Client: The target is a HEAT repeat domain-containing protein from Planctomycetia.

Target sequence: MNADSQKFISELPNLLRLLAVPTTTHTAPELWNRIDAFGWEECYPVLLGALESNDSDVKQLVLSVICYAADTHGNEFVQPFESVVLALLEDEDRLVRMSAVLAVESLRAFEPEFVAALRFIVGYDEPILASQALITLLELDIDRSVILELAPLFRK

Starting nanobody, numbered sequentially: QVKLQESGGGLVQPGESLTLSCAVSVRISSNFLMGWYRQAPGKQREMVASIRNNASINYLDSVKGRFTVSRDNTKNTVKLQMNSLKPEDTAIYYCNAEREGGLYPVSYWGQGTQVTVSS

The predicted pose of the binder on its target:
């Protein structure tokens, strides 16, 4: 690891805070390109730490970067983020929860705990998040088996 | 990997019609807001039409009644029917896919297709 690489990793937490400014649609793809060019695996600890922080804007930015990574390299590429994304489905900030729901689609996470978390959002969260979670469940169930398991919940 | 490819641009006379097509490399999720934008030389890119789930459709005022957007999620295509074309419609037309969410929506752009309406 050369000096320029160590400098990027050490400055990345501050860069995330600086870039998490709600004024432009280019921030996430530009950040993704820099992380992809640098080395995704070396950035994992910083990105995981950001998702575990109290900074709602940084969490949303990093969730968007994860979506770009999954869309570019496949969902297995972002598999290490599954447990933290699952936790973010219960975040106190509704915009973080919304970003997490969309990230589940990019992860293509069919595990029972993700389905259960999305079912909870459908039943008990704000209407716009409930609608988004339902759409995500539909998009994940290519053969409809998961949706059939959910039908009893929608009748109640 | 999500990629967008526009086609159907060309040179036409005023009053003629063109159909633009956007091929999407994956199944179009119903979570995507699909749209057409255009950029004329020396001007800012502007939204021409957007469509969510074939139900929530918006148009630039100057194209209402002349342009129609549609999407077919199973064929992975979005189309823009452009009727009664005018010289002021001359621009590069871009397909856009945006997965809405929070402050950092996930957005993908095509390379653009040229539409030229002779004066």
């Amino acid at each position: 690891m050369n000096a320029d690489s160590q400098k990027f990793i050490s400055e990345l937490p501050n860069l995330l805070r600086l870039l998490a400014v709600p004024t432009t649609t280019h921030t996430a793809p530009e950040l993704w390109n820099r992380i992809d060019a640098f080395g995704w695996e070396e950035c994992y600890p910083v990105l995981l730490g950001a998702l575990e922080s109290n900074d709602s804007d940084v969490k949303q930015l990093v969730l968007s970067v994860i979506c770009y990574a999954a869309d570019t390299h496949g969902n297995e590429f972002v598999q290490p983020f599954e447990s933290v994304v699952l936790a973010l489905l219960e975040d106190e900030d509704r915009l973080v929860r919304m970003s997490a729901v969309l990230a589940v689609e990019s992860l293509r996470a069919f595990e029972p705990e993700f389905v259960a978390a999305l079912r909870f959002i459908v039943g008990y969260d704000e209407p716009i998040l409930a609608s988004q979670a339902l759409i995500t469940l539909l998009e994940l169930d290519i053969d409809r088996s998961v949706i059939l398991e959910l039908a009893p919940l929608f009748r109640k | 990997q999500v990629k967008l490819q526009e086609s159907g641009g060309g040179l036409v006379q005023p009053g003629e019609s063109l159909t633009l097509s956007c091929a999407v490399s994956v199944r179009i999720s119903s979570n995507f807001l699909m749209g057409w934008y255009r950029q004329a030389p020396g001007k800012q890119r502007e939204m021409v039409a957007s469509i969510r789930n074939n139900a929530s459709i918006n148009y630039l005022d100057s194209v209402k009644g002349r342009f129609t957007v549609s999407r077919d999620n199973t064929k992975n295509t979005v189309k823009l029917q452009m009727n009664s074309l005018k010289p002021e419609d001359t621009a590069i037309y871009y397909c856009n896919a945006e997965r809405e969410g929070g402050l950092y929506p996930v957005s993908y752009w095509g390379q653009g297709t040229q539409v030229t309406v002779s004066s």

Consultant: All structures here are models, and all binding effects are predicted from them rather than measured.

Client: Would p.Tyr104Glu, in CDR3, be a gain or a loss for binding?

Consultant: A predicted loss. Tyr104 packs against target Ala20, Thr27, Gln60 and Leu61, and hydrogen-bonds to the backbone of Ala20 and Val21. With glutamate, no reliable complex emerges. A charge probably suits this partly hydrophobic site less than an aromatic ring.

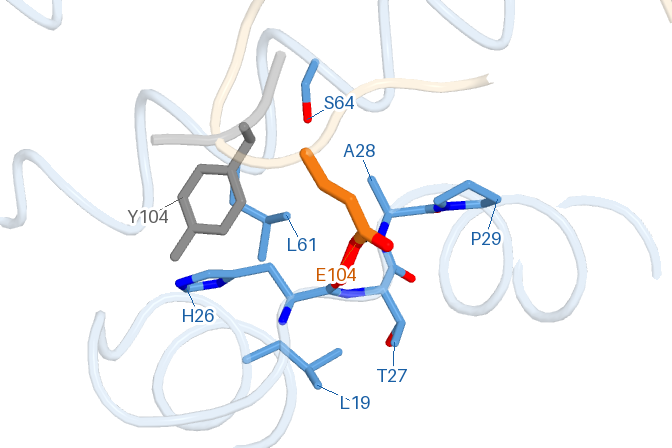
The p.Tyr104Glu substitution near target Leu61 and Ser64, with old side chains gray, new ones orange and target residues blue. The close-ups each come from a single predicted structure, whose polar contacts are dashed; the text counts only contacts that most of the models share.

Client: Does p.Leu103Arg, next door, compromise binding relative to the baseline?

Consultant: No, it's a predicted improvement and becomes the baseline. Leucine touches target Pro22 and Gln60. Arginine keeps Pro22, gives up Gln60 and forms a salt bridge with target Asp57. That charge pair seems to outweigh some packing lost elsewhere.

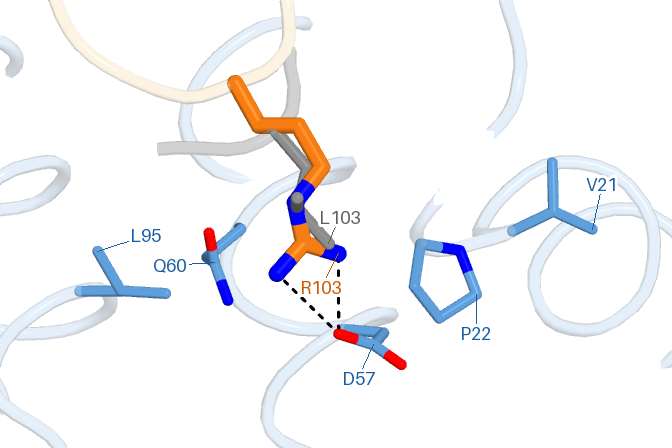
The p.Leu103Arg substitution with target Pro22, Asp57 and Gln60.

Client: Which direction does affinity move with p.Tyr104Gly?

Consultant: Sharply downward, in the prediction. Glycine removes the ring that rests on target Ala20, Gln60 and Leu61, and the binding mode becomes uncertain. Since glutamate also loses, the ring itself probably anchors the loop.

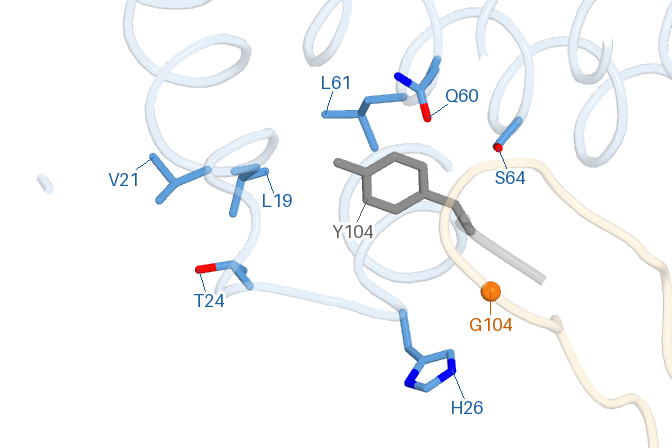
The p.Tyr104Gly substitution with target Val21, Gln60 and Leu61.

Client: Would combining p.Ser29Val, p.Asn31Lys and p.Phe32Leu in CDR1 be a gain or a loss?

Consultant: A large predicted loss. In the baseline, Ser29 grazes target Glu105 and Glu139, Asn31 hydrogen-bonds to target Gln132, and Phe32 brushes target Asp71. The mutant has no dependable placement, and these light contacts don't reveal which substitution is responsible.

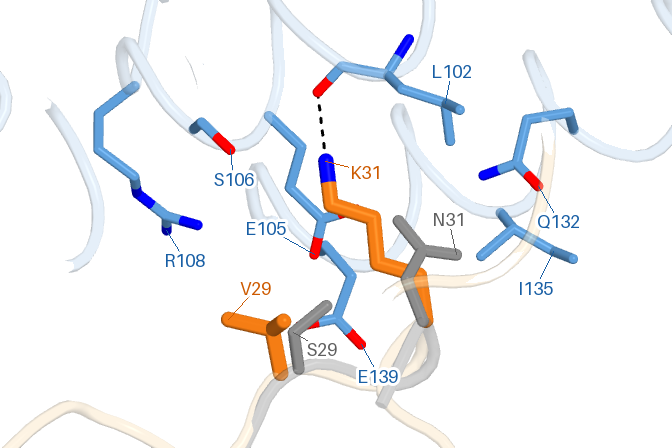
The p.Ser29Val and p.Asn31Lys substitutions with target Glu105, Gln132 and Glu139.

Client: Do p.Ser30Asp in CDR1 plus p.Arg99Val and p.Glu100Ser in CDR3 compromise binding?

Consultant: Yes, severely, the model predicts. Ser30 hydrogen-bonds to target Glu139, Arg99 forms salt bridges with target Asp71 and Glu105, and Glu100 hardly reaches target Leu102. No convincing complex remains. Adding an acid and removing a base could both hurt on this acidic surface, but this mutant can't separate them.

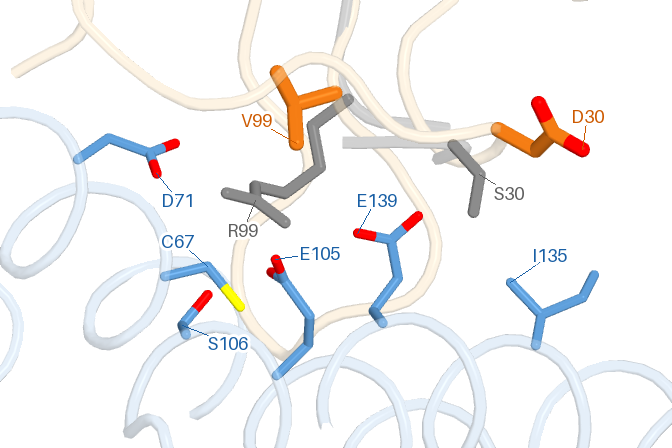
The p.Ser30Asp and p.Arg99Val substitutions, laid onto the baseline pose, with target Asp71, Glu105 and Glu139.

Client: Where does affinity go with p.Arg27Met, in CDR1?

Consultant: Steeply downward, by prediction. Arg27 pairs with target Glu139 and packs against target Ile142. Methionine has length but no charge or side-chain hydrogen-bond donor, which may be why the model can't settle on a complex.

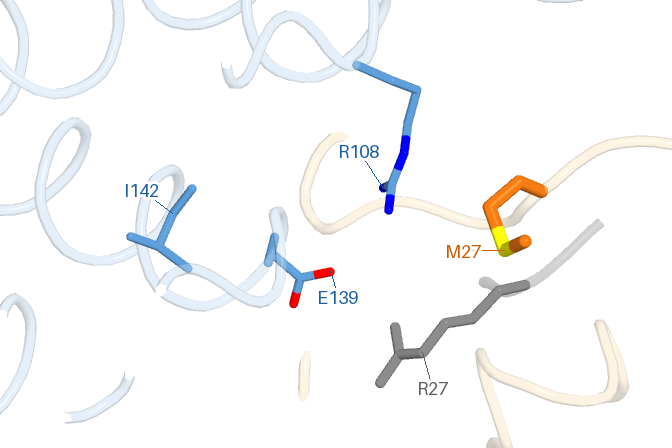
The p.Arg27Met substitution with target Arg108, Glu139 and Ile142.

Client: Is p.Arg99Val alone a gain or a loss?

Consultant: A large computed loss, with no reliable docking. Valine can't replace the salt bridges to target Asp71 and Glu105, and probably falls short of target Cys67, where arginine packs. This substitution could account for the earlier triple mutant's loss by itself.

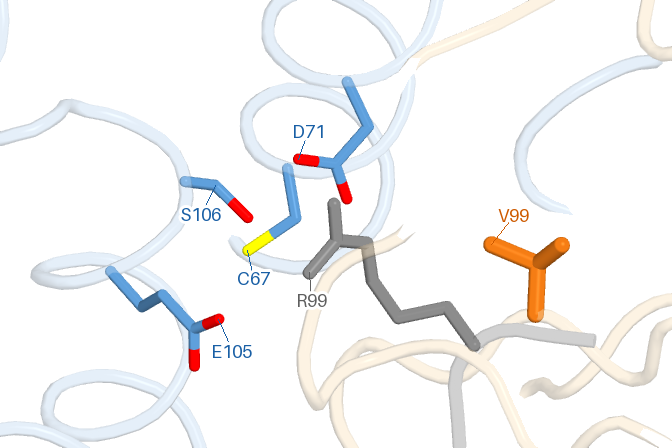
The p.Arg99Val substitution with target Cys67, Asp71 and Glu105.

Client: Does p.Arg103Asp compromise binding?

Consultant: Yes, it's predicted to bind far worse. Arg103 lies against target Pro22 and pairs with target Asp57. Aspartate leaves the placement unresolved, plausibly because attraction turns into repulsion.

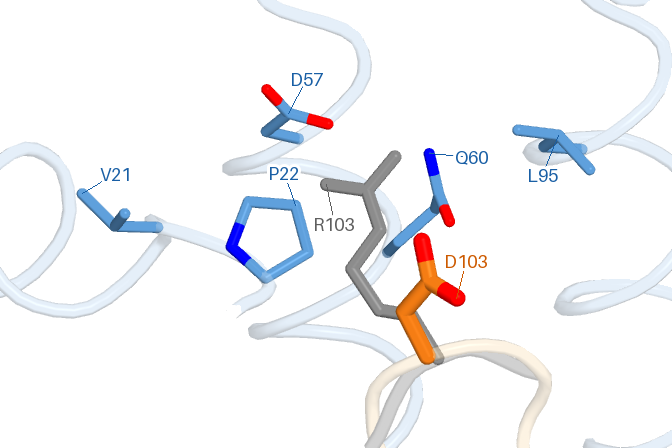
The p.Arg103Asp substitution with target Pro22 and Asp57.

Client: Which way does affinity move with p.Ser29Pro?

Consultant: Far downward, in the model, with no trustworthy complex. Ser29 only skims target Glu105 and Glu139, so contacts explain little. Proline removes the hydroxyl and restricts the backbone, which might reshape CDR1.

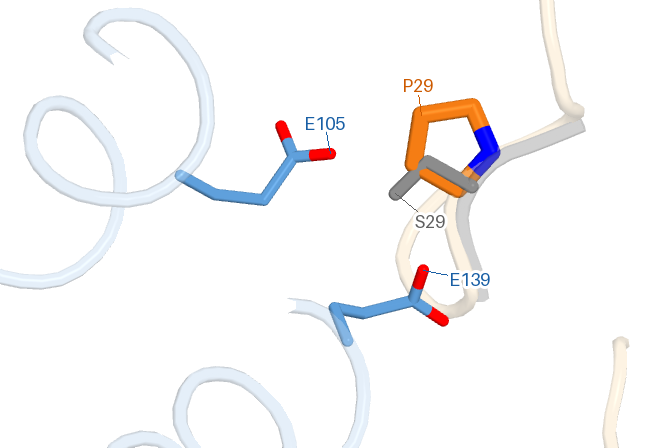
The p.Ser29Pro substitution, laid onto the baseline pose, with target Glu105 and Glu139.

Client: Would p.Val106Tyr, in CDR3, be a gain or a loss?

Consultant: A predicted gain, and it's carried forward. Valine packs against target Trp32 and Tyr68. Tyrosine packs against target Pro29, Cys67 and Tyr68, and hydrogen-bonds to Asp71 and the backbone of Cys67 and Tyr68. A ring with a polar tip seems to suit this mixed surface. Binder Tyr104 also regains a backbone hydrogen bond to target Ser64.

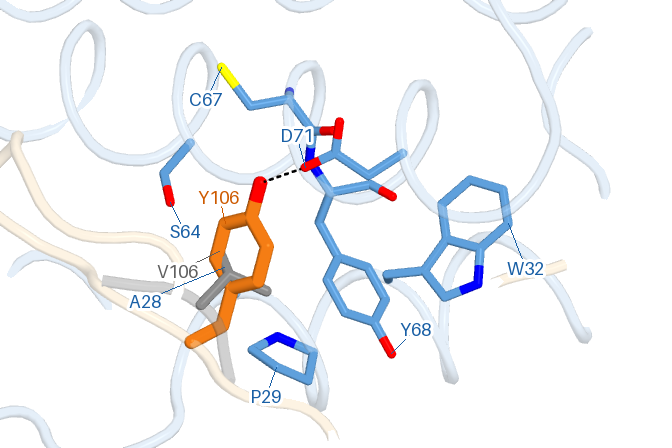
The p.Val106Tyr substitution with target Pro29, Cys67, Tyr68 and Asp71.

Client: Does p.Arg27Tyr compromise binding against that baseline?

Consultant: Yes, it's expected to weaken it. Arg27 bridges to target Glu139, though it sits near the like charge of target Arg108. Tyrosine avoids that repulsion but offers Glu139 only a hydrogen bond. Taken with methionine, this suggests a donor helps and a positive charge helps more.

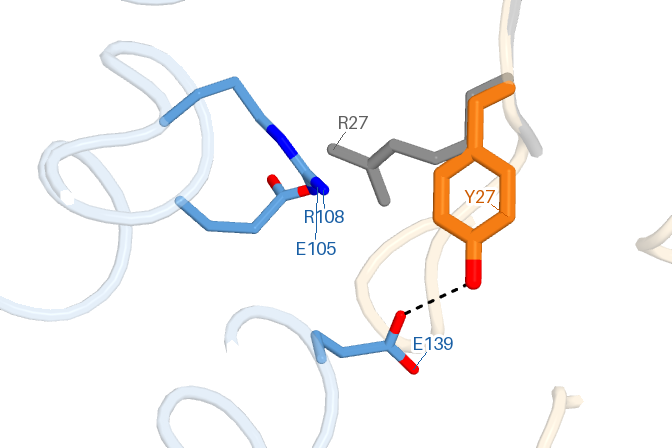
The p.Arg27Tyr substitution with target Arg108 and Glu139.

Client: Which direction does affinity take with p.Phe32Ile, p.Arg99Lys and p.Gly101Pro together?

Consultant: Downward, as modelled. Ile32 loses phenylalanine's faint touch on target Asp71. Lys99 keeps target Asp71 and Ser106 but loses arginine's links to Glu105 and the Leu102 backbone. Pro101 adds packing on target Ser64, Cys67 and Leu102, while binder Ser30 loses its backbone hydrogen bond to target Glu139. The polar losses may dominate, but no substitution is isolated.

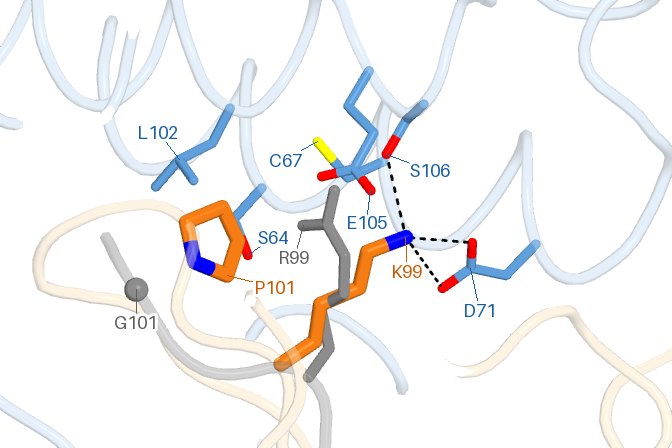
The p.Arg99Lys and p.Gly101Pro substitutions with target Cys67, Asp71, Leu102 and Glu105.

Client: Is p.Ser29Asp a gain or a loss?

Consultant: A large predicted loss, leaving no credible arrangement. In this baseline Ser29 hydrogen-bonds to target Glu105, which aspartate would likely repel. Proline also loses heavily here, so the position may need a small, neutral donor.

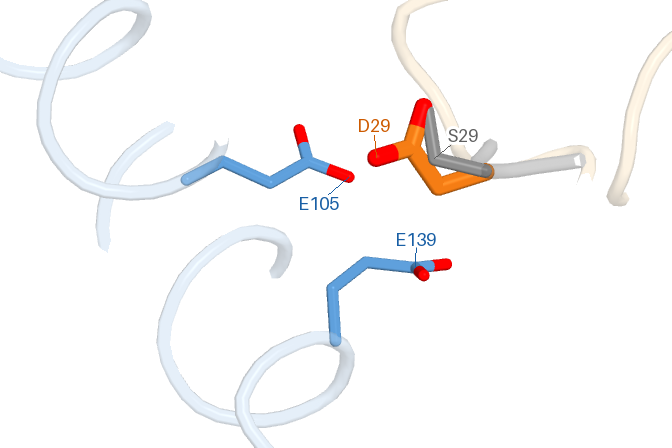
The p.Ser29Asp substitution, laid onto the baseline pose, with target Glu105 and Glu139.

Client: Does p.Gly101Leu, in CDR3, compromise binding?

Consultant: No, it's a computed improvement and the new baseline. Glycine scarcely touches target Leu102, whereas leucine packs against it, Ser64 and Cys67, apparently filling empty space. CDR1 also shifts, with Ser30 taking over from Ser29 and Asn31 in hydrogen-bonding to target Glu105. Proline reaches the same patch as leucine, so its mutant's loss may reflect backbone rigidity or the accompanying substitutions.

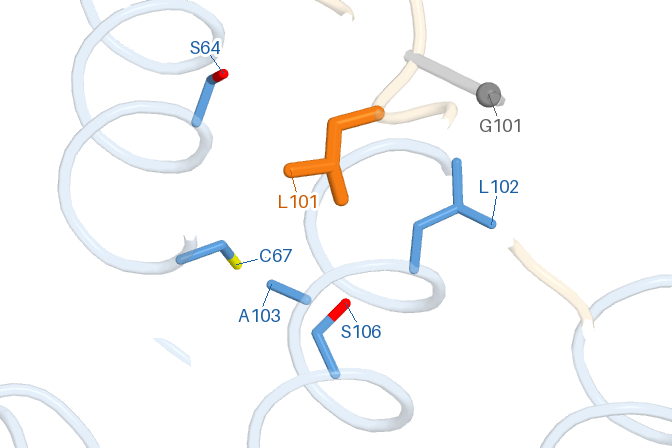
The p.Gly101Leu substitution with target Ser64, Cys67 and Leu102.

Client: Where does affinity move with p.Asn31Thr and p.Phe32Trp in CDR1, plus p.Tyr108His in CDR3?

Consultant: Upward, by prediction, and all three stay. Asn31 contacts target Leu102, Glu105 and Ser106, while threonine just hydrogen-bonds to Glu105. Trp32 packs against target Asp71, which phenylalanine only brushes. His108 preserves tyrosine's packing on target Tyr68 and Asp71 and its hydrogen bond to Asp71. Binder Gln1 and Val2 gain contacts with target Thr72 and Asp71, respectively, and Ser29 takes Glu105 back from Ser30. The larger ring may help, but the credit belongs to the combination.

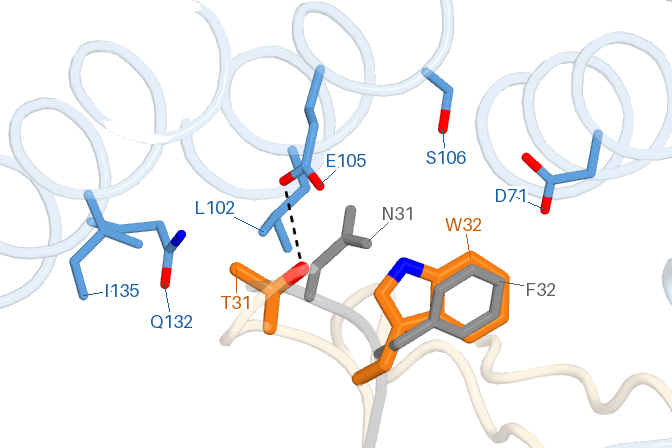
The p.Asn31Thr and p.Phe32Trp substitutions with target Asp71, Glu105 and Ser106.

Client: Which design is best overall?

Consultant: That last mutant, carrying p.Asn31Thr, p.Phe32Trp, p.Gly101Leu, p.Leu103Arg, p.Val106Tyr and p.Tyr108His. It's predicted to bind far better than the starting nanobody, with a confidently modelled interface.

Its sequence is: QVKLQESGGGLVQPGESLTLSCAVSVRISSTWLMGWYRQAPGKQREMVASIRNNASINYLDSVKGRFTVSRDNTKNTVKLQMNSLKPEDTAIYYCNAERELGRYPYSHWGQGTQVTVSS

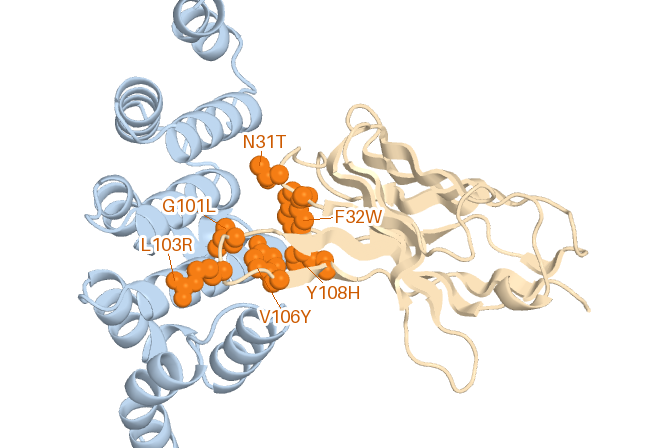
The whole final complex, target pale blue and binder pale orange, with side chains that differ from the start as orange spheres.

Client: What does this target want from a binder?

Consultant: The predictions favor positive charges and hydrogen-bond donors facing its acidic residues. That means binder Arg27 at target Glu139, Arg103 at Asp57, and the small hydroxyl residues Ser29, Ser30 and Thr31 at Glu105 and Glu139. Binder Arg99 also matters, though the final model shows it hydrogen-bonding to target Ser106 and the Leu102 backbone without its earlier salt bridges.

They also favor bulky side chains for packing: binder Tyr104 against target Ala20, Gln60 and Leu61, Leu101 against Leu63, Ser64, Cys67 and Leu102, and Tyr106 against Pro29, Cys67 and Tyr68, hydrogen-bonding to Asp71. Binder Trp32 and His108 fit beside target Asp71, though their separate value is unknown.

They disfavor acids at binder positions 29, 103 and 104, proline at 29, removing the ring at 104, and trading Arg27 or Arg99 for an uncharged side chain.